User: The target is a GTP pyrophosphokinase from Bacillota: MQELLEKSIIFATEKHMGQVDKSSQPYILHPLRVMENCLNIETKIVAVLHDILEDTDTTKEDLLEFLPEYLVNSIVEITKVENEAYEDYLKRVGSNYYATQVKLMDLKDNMNLDRLEKIEMKDMKRYLKYRKAVEYLKDYGNMEEPIIFSERKVIATAKVNFNVKEE

The starting design is an 86-residue minibinder: PAWEKLPRRGRRGLRHVAEIIILYAEGKDEEFLETMNEMLEDIKGFSEKEKRNFLEAVKELHALFEAPEVEQFKHVLLRFVEGYFQ

Co-folded model of the target and the binder:
Amino acid sequence: MQELLEKSIIFATEKHMGQVDKSSQPYILHPLRVMENCLNIETKIVAVLHDILEDTDTTKEDLLEFLPEYLVNSIVEITKVENEAYEDYLKRVGSNYYATQVKLMDLKDNMNLDRLEKIEMKDMKRYLKYRKAVEYLKDYGNMEEPIIFSERKVIATAKVNFNVKEE
Amino acid sequence: PAWEKLPRRGRRGLRHVAEIIILYAEGKDEEFLETMNEMLEDIKGFSEKEKRNFLEAVKELHALFEAPEVEQFKHVLLRFVEGYFQ
């Protein structure tokens, strides 16, 4: 998994090369900040690549050449589709554990307005939109880690299913 | 205290800053945006001295609102007012 993360960082850096953000800084710094805020290697891989399908000529097939399908699918899930309603996009992201975790960190980075020279009313409106997105994902996003990572998570899942049946 | 140095409309603008923080915390976006515009009208055309006094008064007001859920927003709001004065 460490090797896959290293390959993903290299891939993202090469694909975003020459791109700049609104402050004329290298665009790659945004995916790297989002990645650094993620705790698990899987979420770090999805984070560093979360804009790759949207902002570069990279295809899903390109990613499948070196990444397992479940991570590629998570990168697809976090990629907004043209003309998709924002609420529908968030619902789709929220159905996937890795996408949910990464989107929360993406929103956190976008809500850091200190990088802007000047905060205008349009930025305040966008900040409110992002705050609501964070609230949605915290309340309804998939926070359940895959069973293979934690015996304690298996026990918690069984308790929830047992309680639902008794009601 | 800096709020005592404000003209009447500046004190009204400061009250709107307090209302903005509360409306943000309550998630009342439409009222938030309306109150934002009212605050901007209150401080329109301030002299350089009035701008400095208002910004200091906002900082004094922020010290009265100590809650984790609004701390980032208070910083954002201060930056917004600073940008408006530029």
């Amino acid at each position: 998994m460490q090797e896959l993360l290293e390959k993903s960082i290299i891939f993202a850096t090469e694909k975003h090369m020459g791109q700049v953000d609104k402050s004329s800084q290298p665009y790659i710094l945004h995916p790297l900040r989002v990645m650094e805020n993620c705790l698990n290697i899987e979420t770090k891989i999805v984070a560093v690549l979360h804009d790759i399908l949207e902002d570069t000529d990279t295809t899903k097939e390109d990613l499948l050449e070196f990444l397992p399908e479940y991570l590629v699918n998570s990168i697809v899930e976090i990629t907004k589709v043209e003309n998709e309603a924002y609420e529908d996009y968030l619902k789709r992201v929220g159905s996937n554990y890795y996408a949910t975790q990464v989107k929360l960190m993406d929103l956190k980075d976008n809500m850091n307005l200190d990088r802007l020279e000047k905060i205008e009313m349009k930025d305040m409106k966008r900040y409110l939109k992002y705050r609501k997105a964070v609230e949605y994902l915290k309340d309804y996003g998939n926070m359940e880690e895959p069973i293979i990572f934690s015996e304690r998570k298996v026990i918690a899942t069984a308790k929830v299913n047992f309680n639902v049946k008794e009601e | 205290p800096a709020w005592e140095k404000l003209p009447r409309r500046g004190r009204r603008g400061l009250r709107h800053v307090a209302e903005i923080i509360i409306l943000y915390a309550e998630g009342k976006d439409e009222e938030f945006l309306e109150t934002m515009n009212e605050m901007l009208e209150d401080i329109k055309g301030f002299s350089e001295k009035e701008k400095r006094n208002f910004l200091e008064a906002v900082k004094e007001l922020h010290a009265l609102f100590e809650a984790p859920e609004v701390e980032q927003f208070k910083h954002v709001l201060l930056r917004f007012v600073e940008g408006y004065f530029q």

Where do they meet?

Reply: Binder helices 1, 2 and 4 cover target residues M111 to K132. There, a target helix offers greasy M121, M124, Y127 and L128 alongside positively charged K125, R131 and K132, and a loop carries acidic D114. The structures and outcomes are all computed predictions, not assay measurements.

User: What does F32W do? Binder F32, on helix 2, rests against target L128.

Reply: Predicted affinity falls sharply. Tryptophan reaches target M124 as well as L128, but binder Y24 loses L128. The larger ring probably crowds its neighbors.

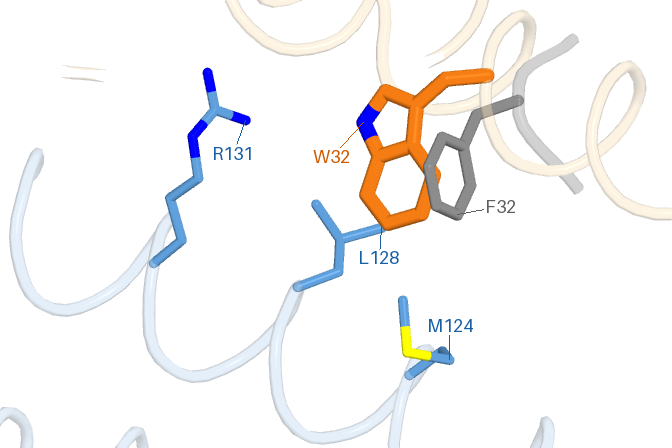
F32W beside target M124, L128 and R131, with the old side chain gray, the new orange and the target blue. Here and below, any dashes link polar atoms that lie close in one sampled model; the text goes by what most predictions agree on, which may be fewer bonds.

User: And L33F/F73I? L33, on helix 2, touches target K125 and L128; F73, on helix 4, touches M124 and Y127.

Reply: Computed binding is about level, so the starting design stays. F33 adds target M121 and M124, while I73 keeps only Y127. Gain and loss may cancel.

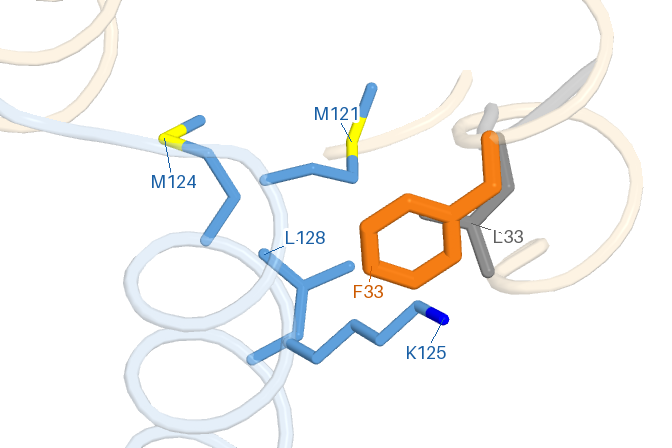
L33F with target M121, M124, K125 and L128.

User: Q72, on helix 4, hydrogen-bonds to target Y127 and the M111 backbone. What about Q72E?

Reply: Predicted affinity hardly moves. Glutamate loses both bonds and only grazes Y127, suggesting that they contribute little.

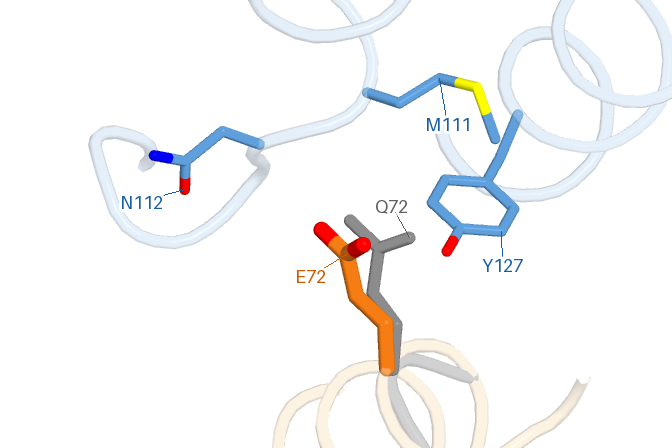
Q72E with target M111, N112 and Y127.

User: Next is Y24I/R79L. Y24, on helix 1, lies against target Y127, L128 and R131, with a backbone hydrogen bond to R131. R79, on helix 4, salt-bridges target D114, hydrogen-bonds the L116 backbone and touches I119.

Reply: The mutant badly underperforms in silico. I24 loses Y127 and the backbone bond, though binder E69 gains one to R131. L79 touches D114 and I119 but cannot make arginine's polar bonds. Either mutation could be responsible.

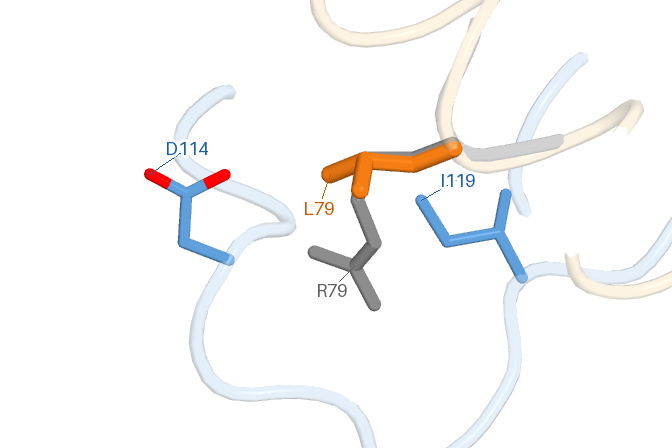
R79L with target D114 and I119, the old binder laid onto the new pose.

User: How about Q72Y/H75D? Q72 bonds to target M111 and Y127, and H75, also on helix 4, hydrogen-bonds D114.

Reply: Computed binding is essentially unchanged. D75 has no lasting contact, but Y72 hydrogen-bonds target D114 and the L113 and D114 backbone while leaning on Y127, perhaps compensating.

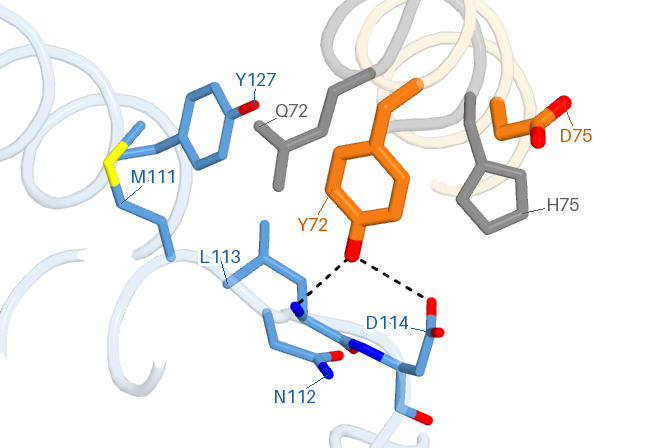
Q72Y/H75D with target M111, N112, L113, D114 and Y127.

User: And D29W/R79M? D29, on helix 2, touches target L128 and salt-bridges K132, while R79 pairs with D114.

Reply: Predicted affinity drops steeply, and the binder cannot be placed reliably. Removing both salt-bridging side chains may explain it, but their effects cannot be separated.

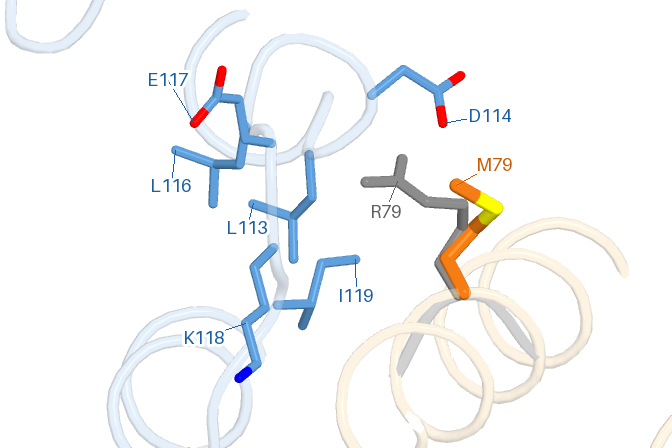
R79M laid onto the earlier pose, with target L113, D114 and L116 to I119.

User: What about A18S/F54Y? Neither A18, on helix 1, nor F54, on helix 3, consistently touches the target.

Reply: Computed binding goes up, and this becomes the current lead. Neither new residue holds a target contact, so contacts don't explain the gain. An effect on the binder's own fold is possible, and neither mutation can be credited alone.

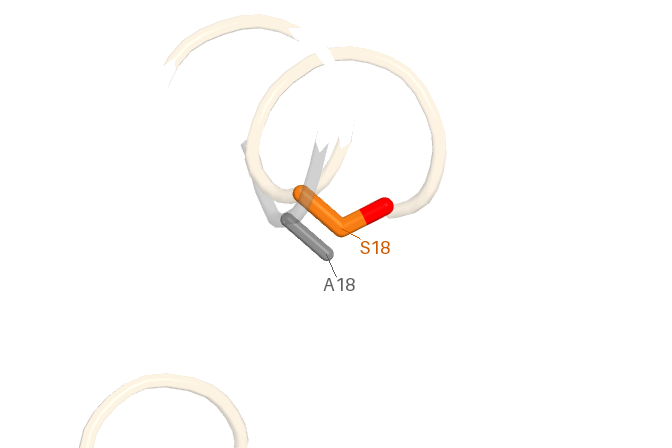
A18S, with no target residue close enough to draw.

User: N37, on helix 2, just brushes target M121. What does N37S do?

Reply: It ties with the current lead in silico and isn't kept. Serine loses that faint contact, which apparently matters little.

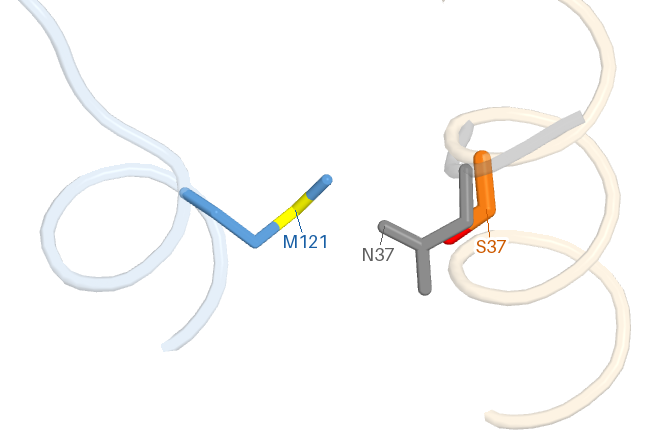
N37S with target M121.

User: What about R79E, at the arginine that holds target D114, L116 and I119?

Reply: Predicted affinity falls. Those contacts vanish and a negative charge sits near D114, which likely repels it. Binder A25 also loses a backbone bond to target R131.

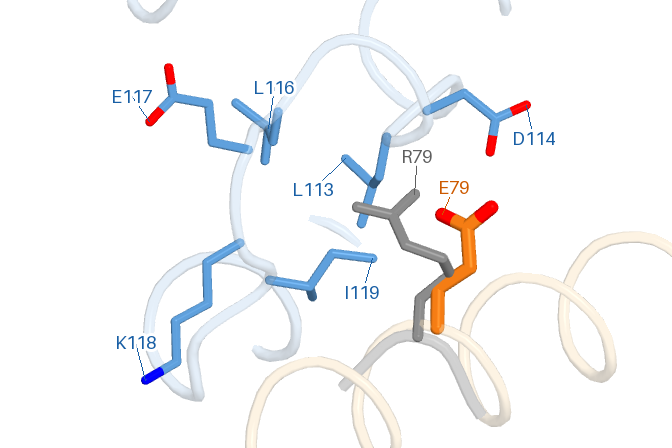
R79E with target L113, D114 and L116 to I119.

User: And Y24W/N37R? Y24 spans target Y127, L128 and R131, and N37 skims M121.

Reply: Computed binding goes down. W24 loses L128, R37 brings positive charge near target K125, and binder Q72 lets go of M111 and Y127. Poorer fit, repulsion or both could be the cause.

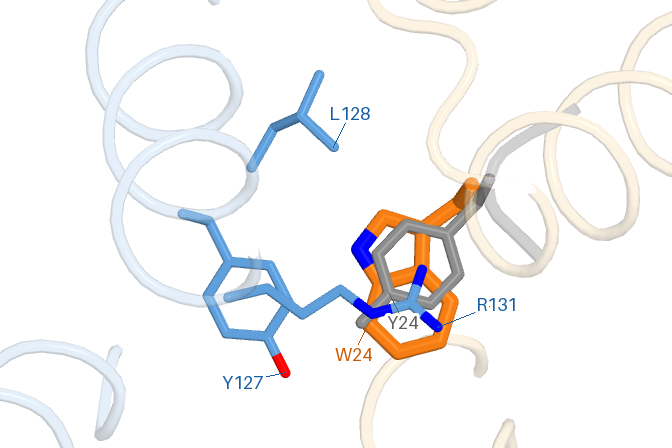
Y24W with target Y127, L128 and R131.

User: How does Y24F/Y84L fare? Y24 has those same three partners, and Y84, on helix 4, grazes target K118.

Reply: In the predictions it scores below the current lead. F24 keeps tyrosine's contacts, but L84 leaves K118, and binder A25 and Q72 lose their bonds to target R131 and M111. The missing hydroxyl at 24 might matter, though Y84L clouds that reading.

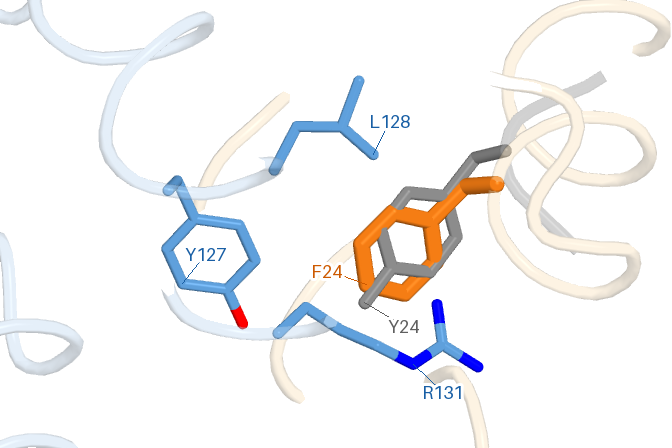
Y24F with target Y127, L128 and R131.

User: And Y24L alone, replacing the ring that meets target Y127, L128 and R131?

Reply: It underperforms in silico. Leucine touches only R131, without the backbone bond, and binder Q72 loses Y127. Tyrosine's broad ring probably spans this patch in a way leucine cannot.

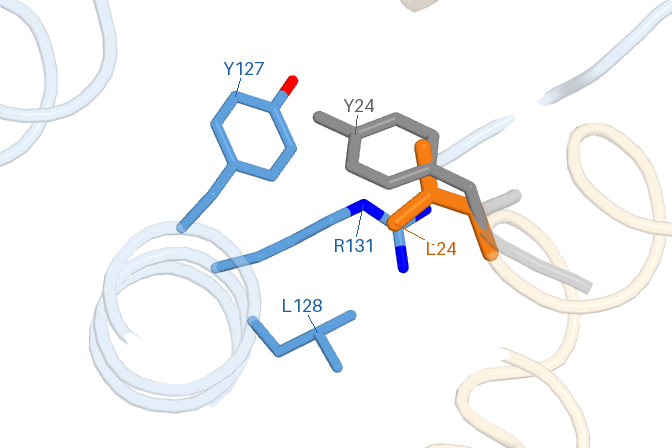
Y24L with target Y127, L128 and R131, the old binder laid onto the new pose.

User: What does R79V do? The arginine reaches target D114, L116 and I119.

Reply: Computed binding goes far down, with no dependable placement for the binder. Short, uncharged valine can form neither the salt bridge nor the side-chain hydrogen bond, so arginine seems to anchor the binder to this loop.

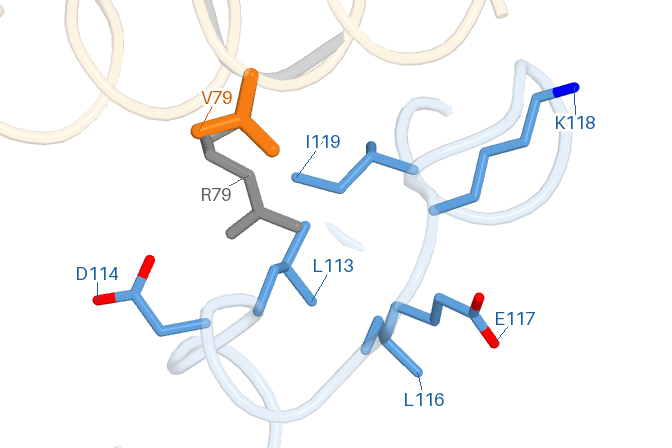
R79V laid onto the earlier pose, with target L113, D114 and L116 to I119.

User: M36, on helix 2, nestles against target M121 and M124. What about M36F?

Reply: Predicted affinity holds steady, and the current lead stands. Phenylalanine meets the same two methionines, so either hydrophobic side chain seems to serve.

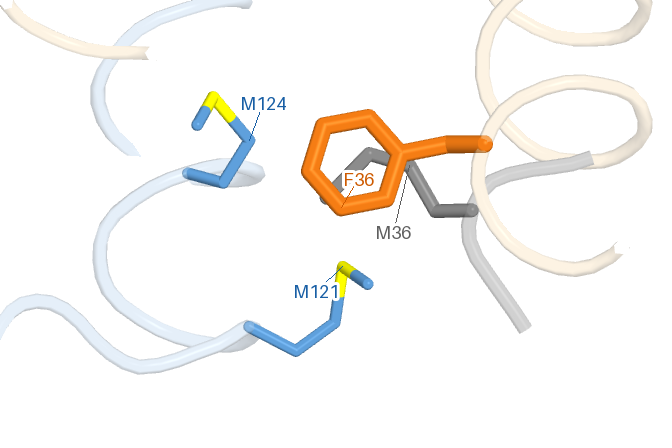
M36F with target M121 and M124.

User: And F32V, where the binder's ring touches target L128?

Reply: Predicted affinity rises, making this the current lead. Valine keeps L128, binder L33 gains contact with it, and H75 settles against target D114, although the D29–K132 salt bridge and A25's bond to R131 go. Given the tryptophan result, less bulk here probably lets the helices seat better.

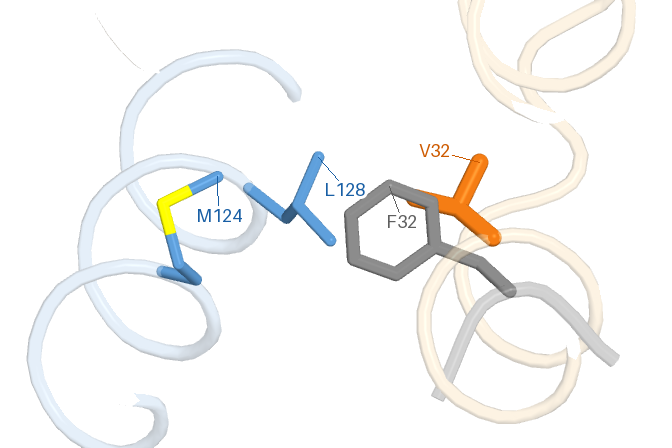
F32V with target M124 and L128.

User: Which design is best overall, and what does this target want?

Reply: A18S/F32V/F54Y, which has a confidently modelled interface and far outperforms the starting design in silico: PAWEKLPRRGRRGLRHVSEIIILYAEGKDEEVLETMNEMLEDIKGFSEKEKRNYLEAVKELHALFEAPEVEQFKHVLLRFVEGYFQ

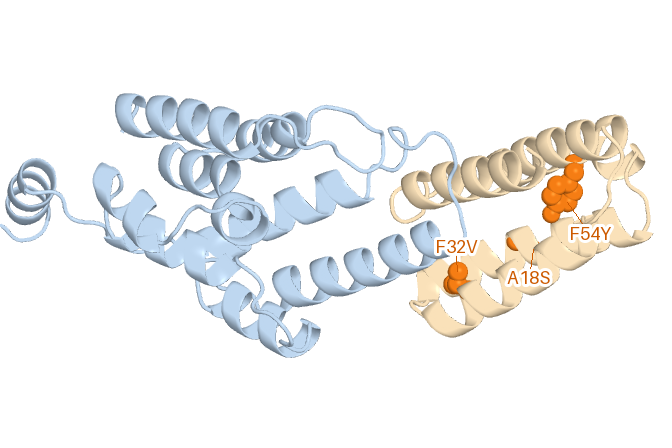
The final complex, target pale blue and binder pale orange, with side chains that differ from the start as orange spheres.

The predictions favor arginine at binder position 79, pairing with target D114 and bonding to the loop backbone, and tyrosine at 24, spanning target Y127, L128 and R131. Every mutant that changes either does worse, though only R79E, R79V and Y24L test them singly.

Between these anchors, the predictions favor hydrophobic packing: a small valine at 32 beside target L128, with binder L33, M36, F73, V76 and F80 covering the patch around target M121, M124 and Y127. V76 and F80 are never varied, so their role is inferred from contacts. Position 36 also accepts phenylalanine, 72 tolerates losing its hydrogen bonds, and S18 with Y54 helps for unclear reasons.

They disfavor tryptophan at 32, leucine at 24, an acidic or short greasy residue at 79, and possibly positive charge at 37, near target K125.